Editing a nanobody against UPF0235 protein Shel_02050

The target is UPF0235 protein Shel_02050 from Slackia heliotrinireducens.

Target sequence: MISDTLGPMSSDVTQIPIHATPKAQRNAVAGVKADDTGRLEVQVRVTVAPEGGKANKAVCETLAKAIGVSKSKVSIVRGETSRHKMAQVEAPSADIEAWMDGLPRL

Starting nanobody, numbered sequentially rather than by an antibody scheme: QVQLVESGGGSVQPGGSLRLSCVVSGYTSSIYFVGWFRQVPGKGLEWVSGILRKSGYAYYADSVKGRFTISQDNAKNTVYLQMNSLKPEDTAMYYCAAKDRSSLWSNEYNYWGKGTQVTVSS

Predicted starting complex, target first:
């Protein structure tokens, strides 16, 4: 029998800490880096300026493309005006963990 | 239930090396990420390095990159921190800490060891 770690709370929605870099040369998920407290953050580069909604939309679109989900499944739920953001992705946590395992280490 | 025990600390001269060990016991299958922290008296905890149990992917603070290497032997439930080119600034109490899966993306560690002292002086 499969473990109940695939339960409903974890299976459909996953929150991912993000470090966003605006005014980059291209939109990309660059990899994973730990911050100065040991918290893992996905590094997202976007070309747009850091102004509110445009940067957040670009981060969500960039992240969605990299994960392989529609952009409607990605939103910013914390840190909307900060480089340190929390993204919410409508995808099972096991899929997001597998995706993260394939990212470059920075 | 989960217990972490560090060992391998000691005194060395600048430029020397030490290897710390963290033995994890209890419900070890629940542990997803193991990290090392250090604390100098009068300062807060500083994260040093961490390793994902599943993949073995290693992460390092900028201050130790190139000098420290984290590794693991899952058959022994042990995480190692190889510390090379040690500097007086590396003198600290070193703590092993672990996360279960529920805390993967949080900045909180669920389990902590008692620490092992590292002293670097001439």
């Amino acid at each position: 029998m499969i473990s109940d770690t695939l339960g409903p709370m974890s299976s459909d929605v996953t929150q991912i800490p993000i470090h966003a870099t605006p005014k980059a040369q291209r939109n990309a998920v660059a990899g994973v880096k730990a911050d100065d407290t040991g918290r893992l953050e996905v590094q997202v580069r976007v070309t747009v300026a850091p102004e509110g909604g445009k940067a957040n939309k670009a981060v969500c679109e960039t992240l969605a493309k990299a994960i392989g989900v529609s952009k409607s499944k990605v939103s910013i739920v914390r840190g909307e005006t900060s480089r340190h953001k929390m993204a919410q992705v409508e995808a099972p946590s096991a899929d997001i963990e597998a995706w993260m395992d394939g990212l470059p280490r920075l | 239930q989960v217990q972490l025990v560090e060992s391998g600390g000691g005194s060395v001269q600048p430029g020397g090396s030490l290897r710390l060990s963290c033995v994890v016991s209890g419900y070890t299958s629940s542990i997803y990420f193991v990290g090392w922290f250090r604390q100098v008296p009068g300062k807060g905890l500083e994260w040093v390095s961490g390793i994902l149990r599943k993949s073995g992917y290693a992460y390092y603070a900028d201050s130790v990159k190139g000098r420290f290497t984290i590794s693991q032997d899952n058959a022994k439930n042990t995480v190692y921190l190889q510390m090379n080119s040690l500097k007086p600034e590396d003198t600290a109490m070193y703590y092993c800490a672990a996360k279960d899966r529920s805390s993967l993306w949080s900045n909180e560690y669920n389990y902590w060891g008692k620490g092992t002292q590292v002293t670097v002086s001439s």

All structures and binding outcomes described here are computed predictions, not measurements.

1. What is the effect on affinity of arginine in place of the binder's Leu104, a CDR3 residue that rests against target Glu97? Result: Predicted affinity decreases, and the starting design remains the parent sequence. The variant has no reliable pose, so contacts cannot explain why a positive charge near a glutamate fails to help.

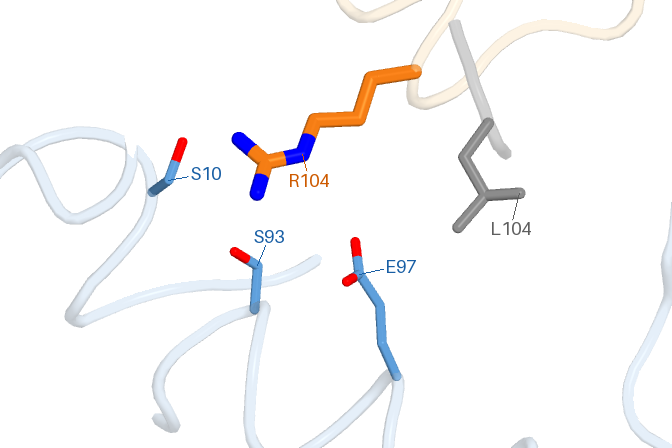
Arginine (orange) in place of Leu104 (gray), overlaid on the earlier pose, with target Ser10, Ser93 and Glu97 (blue). These views use one predicted model apiece and draw its polar contacts as dashes; the description keeps to bonds found in a majority of the models.

2. Does the binder gain or lose affinity with asparagine in place of Tyr57, arginine in place of Leu104 and phenylalanine in place of Trp105? Tyr57, in CDR2, touches target Arg105; in CDR3, Leu104 meets target Glu97, and Trp105 meets target Ile16, Pro17, Leu40 and Met100. Result: It gains greatly in predicted affinity and becomes the parent sequence. Asn57 keeps the Arg105 contact and hydrogen-bonds to the backbone of target Asp101, Arg104 forms a salt bridge with Glu97, and Phe105 lies on target Gln15 and Pro17. Framework Asp62 also pairs with target Lys33. No edit can be credited alone, but the effect of Arg104 may depend on its neighbours.

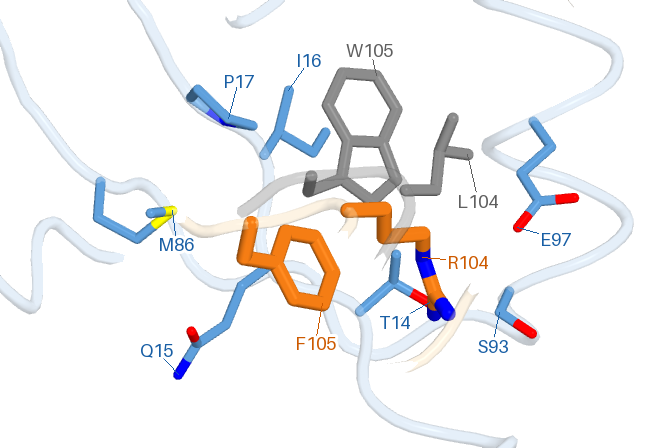
Phenylalanine in place of Trp105 and arginine in place of Leu104, with target Gln15, Ile16, Pro17 and Glu97.

3. Is methionine in place of Phe33, a CDR1 residue lying against target Leu40, expected to make the binder bind better? Result: Yes, predicted binding goes up sharply, and this design becomes the parent sequence. Met33 still touches Leu40, while binder Phe105 gains contact with target Ile16. A flexible hydrophobic chain probably fits against the leucine more easily than a rigid ring.

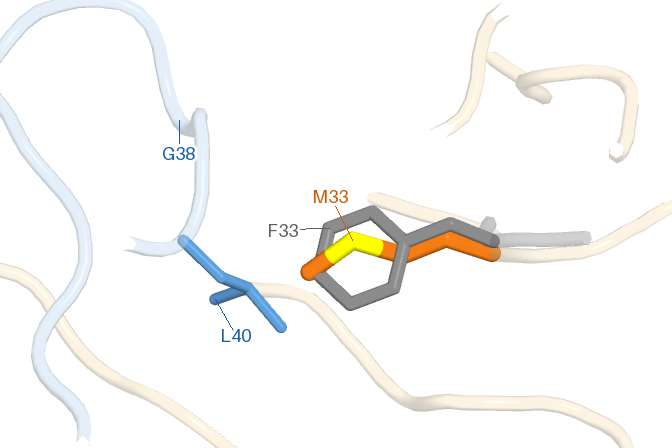
Methionine in place of Phe33, with target Gly38 and Leu40.

4. Is the target modelled as more firmly held with lysine in place of Tyr32, the CDR1 residue that leans on target Glu97? Result: No, it is predicted to be held far less firmly, and the edit is dropped. No dependable pose emerges. The tyrosine ring may supply packing that a complementary charge cannot replace.

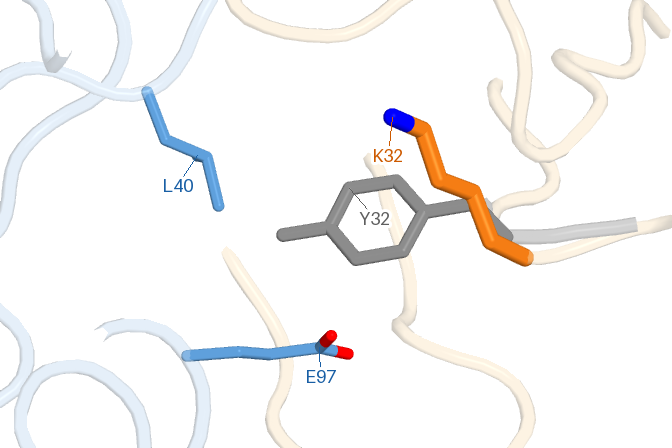
Lysine in place of Tyr32, overlaid on the earlier pose, with target Leu40 and Glu97.

5. How does affinity respond to valine in place of Ser29, methionine in place of Phe105 and serine in place of Asn107? Ser29, in CDR1, makes no lasting contact; Phe105 touches target Ile16, Pro17 and Met100, and nearby Asn107 touches target Thr37. Result: Predicted affinity decreases steeply, so the parent sequence stays. The pose shifts, Met105 lacks the Ile16 contact, Ser107 only grazes target Thr37 and Arg39, and Val29 remains unengaged. Losing the aromatic ring is a plausible cause, though it is not isolated.

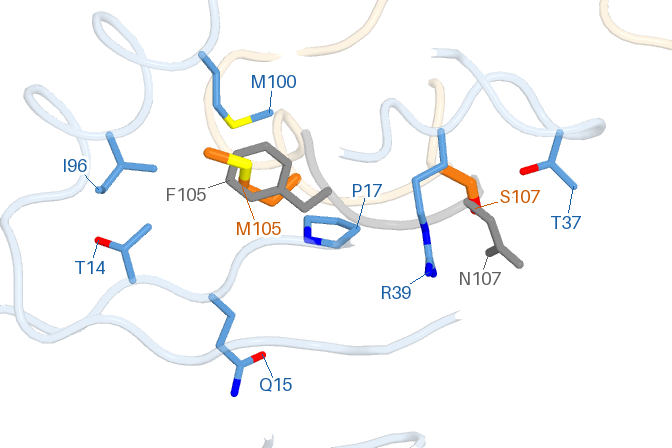
Methionine in place of Phe105 and serine in place of Asn107, with target Pro17, Thr37, Arg39 and Met100.

6. Is affinity gained or lost with phenylalanine in place of Asn57, which hydrogen-bonds to the backbone of target Asp101 and touches target Arg105? Result: Much predicted affinity is lost, and Asn57 stays. Phe57 lies against target Arg105 and Leu106, but the binder shifts and its Asp62 loses the salt bridge to target Lys33. The ring cannot supply the amide's hydrogen bond, which probably helps position CDR2.

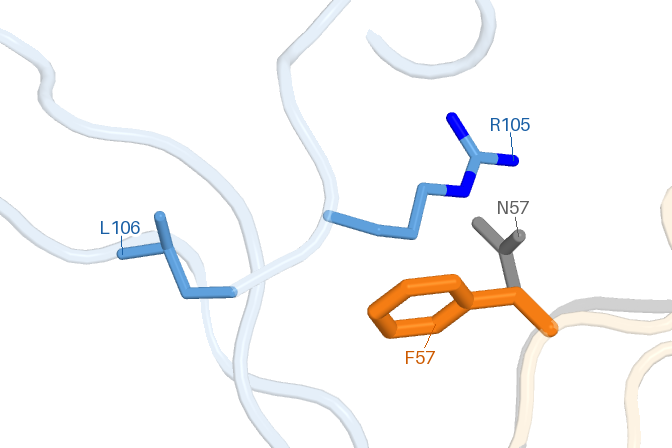
Phenylalanine in place of Asn57, with the old binder overlaid on the new pose beside target Arg105 and Leu106.

7. Does binding improve with tyrosine in place of Asn57 and valine in place of Lys99? Asn57 makes that backbone hydrogen bond, while Lys99, in CDR3, only brushes target Gly38 and Arg39. Result: No, modelled binding is much worse, and neither edit is kept. Tyr57 touches target Arg105 without bonding to Asp101, and Val99 has no stable contact. Again the pose shifts and the bridge to target Lys33 disappears, suggesting that a large ring at position 57 suits this parent sequence poorly.

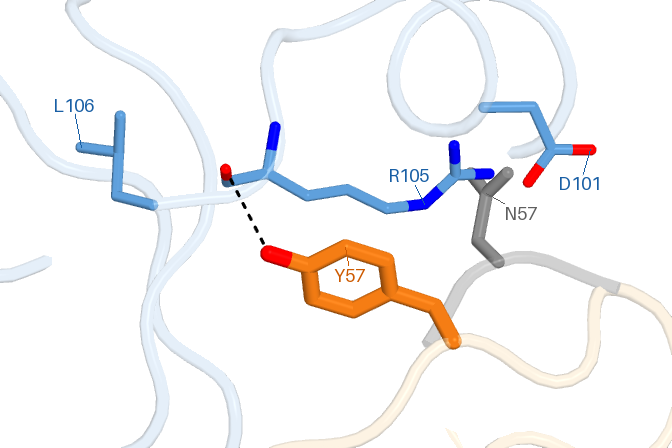
Tyrosine in place of Asn57, with target Asp101, Arg105 and Leu106.

8. Is the target predicted to be bound more firmly with phenylalanine in place of Leu52, tryptophan in place of Tyr59 and methionine in place of Phe105? In CDR2, Leu52 touches target Leu40, and Tyr59 touches target Val32, Leu40 and Arg105; Phe105 covers target Ile16, Pro17 and Met100. Result: No, far less firmly in the prediction, and the parent sequence stands. There is no trustworthy pose to inspect. Larger rings might crowd Leu40, or the missing ring at binder position 105 might matter.

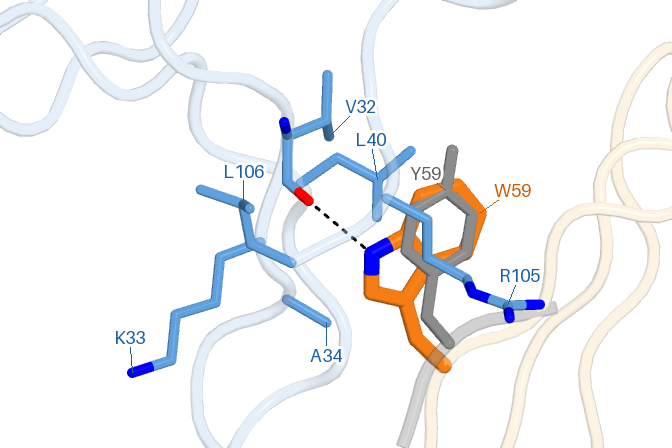
Tryptophan in place of Tyr59, with target Val32, Ala34, Leu40 and Arg105.

9. What happens to affinity with arginine in place of Glu108, a CDR3 residue with no consistent target contact? Result: There is no discernible effect on predicted affinity, and Glu108 is retained. Arg108 finds no partner either, which probably explains why the charge reversal is tolerated.

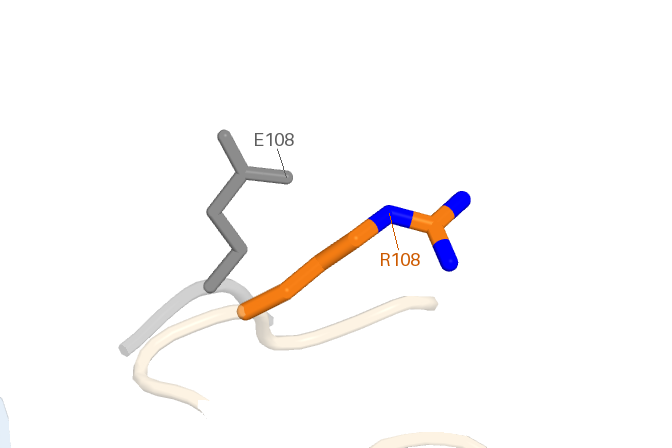
Arginine in place of Glu108, with no target residue near enough to show.

10. Does the binder gain or lose affinity with glycine in place of Ser29, which has no regular partner on the target? Result: Neither gain nor loss is predicted, and the parent sequence is unchanged. Gly29 is equally unengaged, so the serine side chain appears to contribute little.

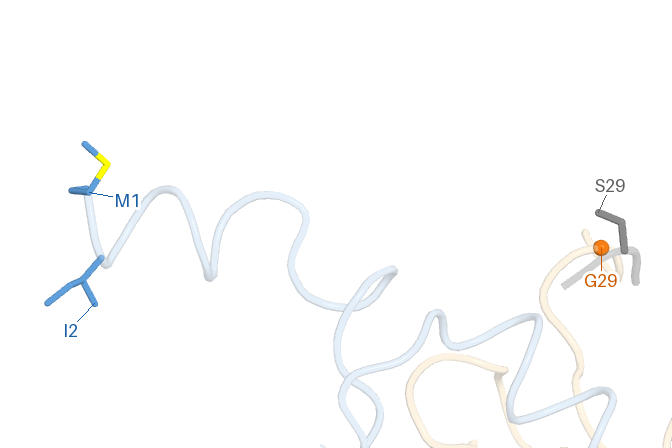
Glycine in place of Ser29, with target Met1 and Ile2.

11. Does the binder do better with aspartate in place of Gly56 and asparagine in place of Ser106? Gly56, in CDR2, skims target Arg105, and Ser106, in CDR3, skims target Arg39. Result: No, it is predicted to bind far worse, and both edits are discarded. Without a reliable pose the cause is unclear. These loop positions may need small residues, and glycine allows backbone shapes that other residues resist.

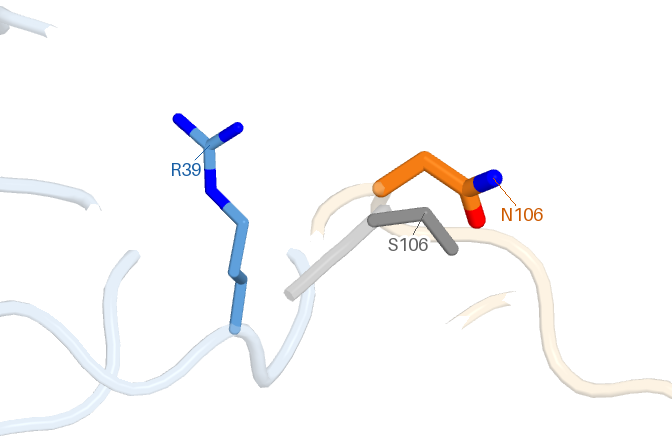
Asparagine in place of Ser106, overlaid on the earlier pose, with target Arg39.

12. Is a firmer hold expected with alanine in place of Arg104 and isoleucine in place of Tyr109? In the parent sequence both CDR3 residues make only light contact, Arg104 with target Ser93 and Glu97, and Tyr109 with target Thr37 and Gly38. Result: No, the computed hold is much weaker, and neither edit carries forward. No pose can be assigned with confidence. One or both residues may matter more than their light contacts suggest, perhaps by shaping the loop.

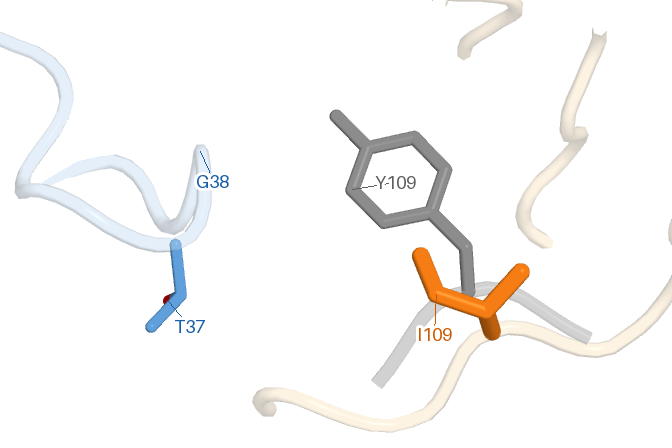
Isoleucine in place of Tyr109, with target Thr37 and Gly38.

13. What is the effect of isoleucine in place of Lys99 and glycine in place of Asn107? Lys99 grazes target Gly38 and Arg39, while Asn107 sits against target Thr37. Result: Predicted affinity increases, and this design becomes the parent sequence. Ile99 has no persistent contact, and Gly107 only brushes Arg39. The gains appear elsewhere: binder Phe105 leaves target Pro17 and reaches Ile96 and Glu97 on the target helix, while binder Tyr109 settles on Gly38. Together the edits seem to let CDR3 seat itself better.

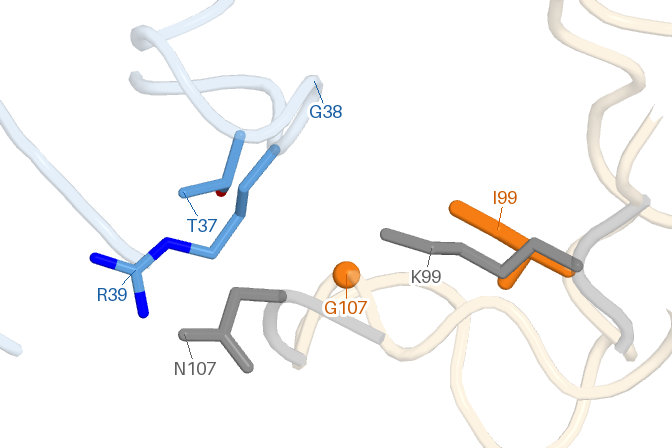
Glycine in place of Asn107 and isoleucine in place of Lys99, with target Thr37, Gly38 and Arg39.

14. Is affinity gained or lost with asparagine in place of Ser55, tyrosine in place of Phe105 and histidine in place of Gly107? Ser55, in CDR2, touches target Asp101; Phe105 contacts target Thr14, Ile16, Ser93, Ile96, Glu97 and Met100; Gly107 skims target Arg39. Result: A large loss is predicted, so the parent sequence stays. The pose is different, with Tyr105 on target Leu40, Glu97, Met100 and Asp101 and hydrogen-bonded to Asp101 and Arg105. His107 meets target Gly38 and Arg39, and Asn55 disengages. The added hydroxyl may suit the original hydrophobic site poorly, though any of the edits could be responsible.

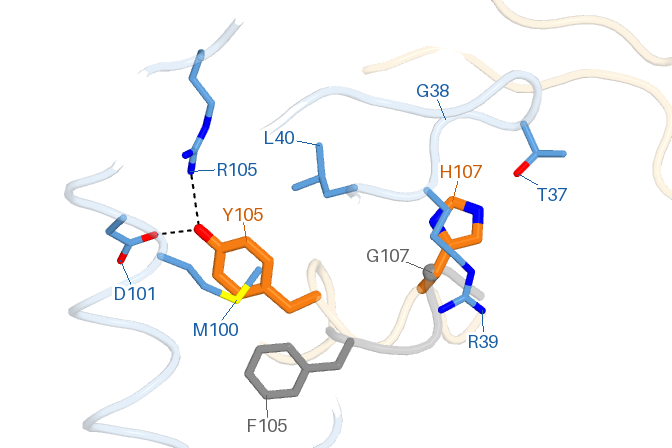
Tyrosine in place of Phe105 and histidine in place of Gly107, with target Gly38, Arg39, Met100, Asp101 and Arg105.

15. Does binding improve with aspartate in place of Lys54 and glutamate in place of Asn57? In CDR2, Lys54 just reaches target Glu97, while Asn57 bonds to the backbone of target Asp101 and touches target Arg105. Result: No, predicted binding is far worse, and both edits are dropped. Glu57 forms a salt bridge with Arg105 but lacks the backbone bond, and Asp54 puts negative charge beside Glu97. Binder Tyr32 loses Glu97, and binder Asp62 loses target Lys33. Repulsion and lost contacts probably outweigh the new bridge.

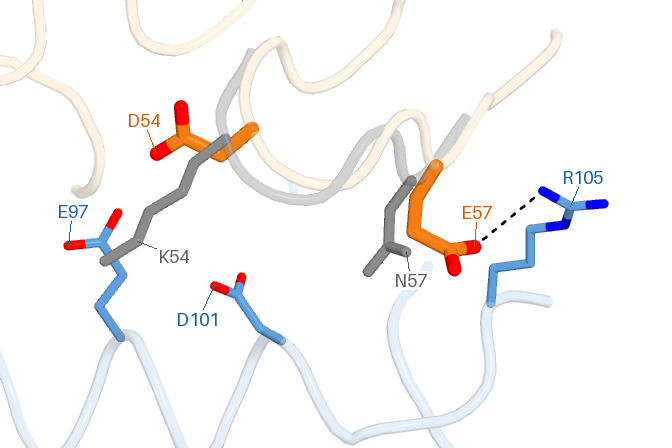
Glutamate in place of Asn57 and aspartate in place of Lys54, with target Glu97, Asp101 and Arg105.

16. Is the target expected to be held more firmly with aspartate in place of Asn110, a CDR3 residue without a lasting target contact? Result: No, about as firmly in the prediction, and Asn110 stays. Asp110 does not engage the target either, so its charge probably has little to act on.

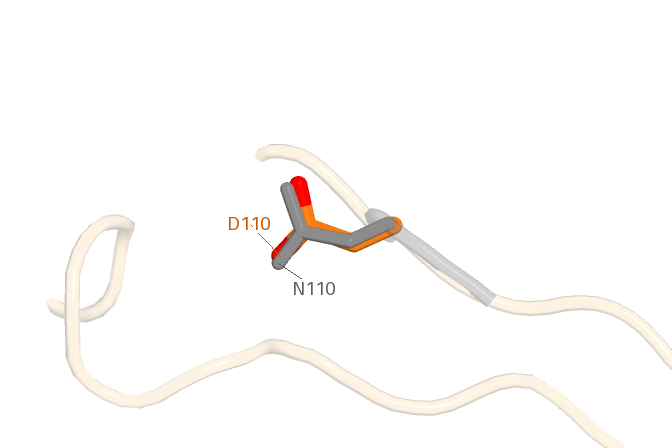
Aspartate in place of Asn110, with no target residue close enough to draw.

17. How does affinity respond when the only edit is glutamate in place of Asn57, the partner of target Asp101 and Arg105? Result: Predicted affinity decreases sharply, and the parent sequence is kept. Glu57 loses the backbone bond and scarcely reaches Arg105. Binder Lys54 gains a salt bridge to Asp101 and the backbone of binder Ala58 bonds to Arg105, but Tyr32 and Asp62 again lose their target partners. This edit is damaging by itself, probably because glutamate cannot donate a hydrogen bond as asparagine can.

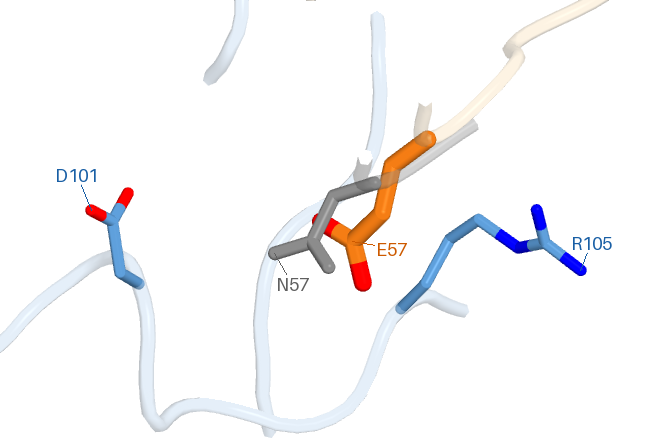
Glutamate in place of Asn57, with target Asp101 and Arg105.

18. Does the binder gain or lose affinity with phenylalanine in place of Tyr32, which rests on target Glu97, and tyrosine in place of Gly107, which grazes target Arg39? Result: It loses predicted affinity, and neither edit is kept. Phe32 preserves the Glu97 contact, and Tyr107 spreads over target Pro17, Arg39 and Leu40. However, binder Leu52 loses Leu40, and the bridge from Asp62 to target Lys33 breaks. Bulk at position 107 may displace useful contacts, although the missing hydroxyl at position 32 could also count.

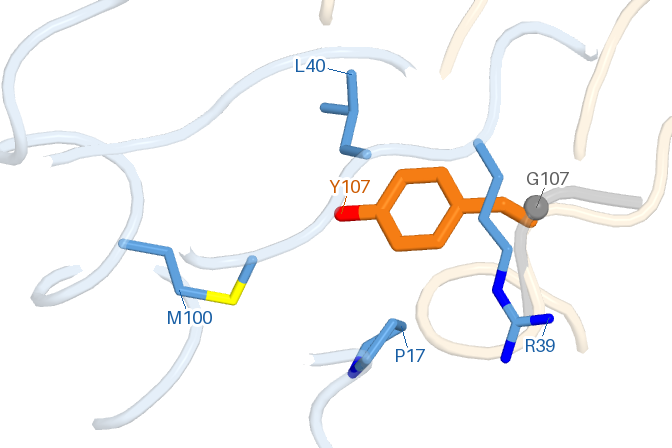
Tyrosine in place of Gly107, with target Pro17, Arg39, Leu40 and Met100.

19. Does proline in place of Ala58, a CDR2 residue in slight contact with target Arg105, improve binding? Result: No, predicted binding stays about the same, and Ala58 is retained. Pro58 sits more fully against Arg105, but that extra contact apparently brings no net benefit.

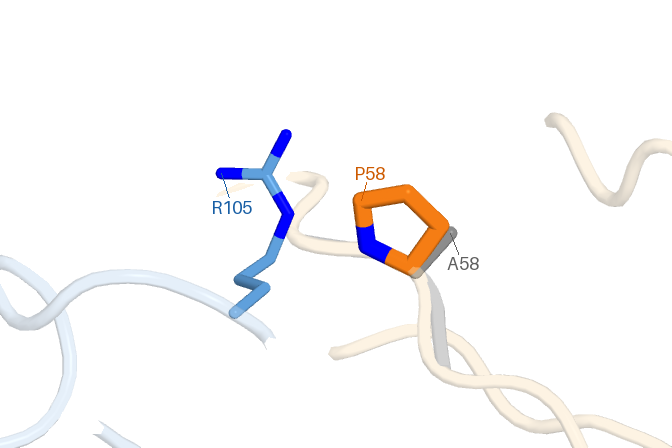
Proline in place of Ala58, with target Arg105.

The best sequence overall is design 13, which is predicted to bind far better than the start and has a confidently modelled interface. It carries Met33, Asn57, Ile99, Arg104, Phe105 and Gly107.

Final sequence: QVQLVESGGGSVQPGGSLRLSCVVSGYTSSIYMVGWFRQVPGKGLEWVSGILRKSGNAYYADSVKGRFTISQDNAKNTVYLQMNSLKPEDTAMYYCAAIDRSSRFSGEYNYWGKGTQVTVSS

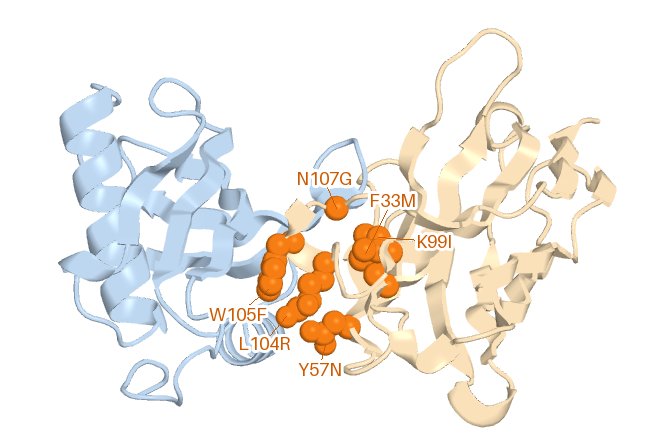
The final complex, with the target pale blue, the binder pale orange and side chains that differ from the start as orange spheres.

The predictions favor a binder that covers hydrophobic patches on this target with well-fitted side chains. Binder Phe105 lies between the target strand bearing Thr14 and Ile16 and the helix bearing Ile96 and Met100. Binder Met33, Leu52 and Tyr59 gather around target Leu40, with methionine strongly preferred to phenylalanine at position 33. Framework Trp47 covers target Ala34, Thr37 and Gly38, and binder Tyr109 hydrogen-bonds to the Gly38 backbone.

Among polar contacts, the predictions favor asparagine at binder position 57 for its bond to the backbone of target Asp101. They also favor surrounding target Glu97 with the Tyr32 ring and salt bridges from Arg101 and Arg104, although Arg104 appears in improved designs only alongside Asn57 and Phe105. Binder Asp62 pairs with target Lys33, despite the like charge of binder Lys65 nearby, and Ile99 with Gly107 seems to help indirectly.

The predictions argue against aromatic rings or glutamate at binder position 57 and lysine at 32. Less certainly, because the edits come in groups, they discourage replacing Phe105, enlarging the residues around target Leu40, adding bulk at 56, 106 or 107, and placing an acid near target Glu97. The single edits at binder positions 29, 58, 108 and 110 leave predicted binding essentially unchanged.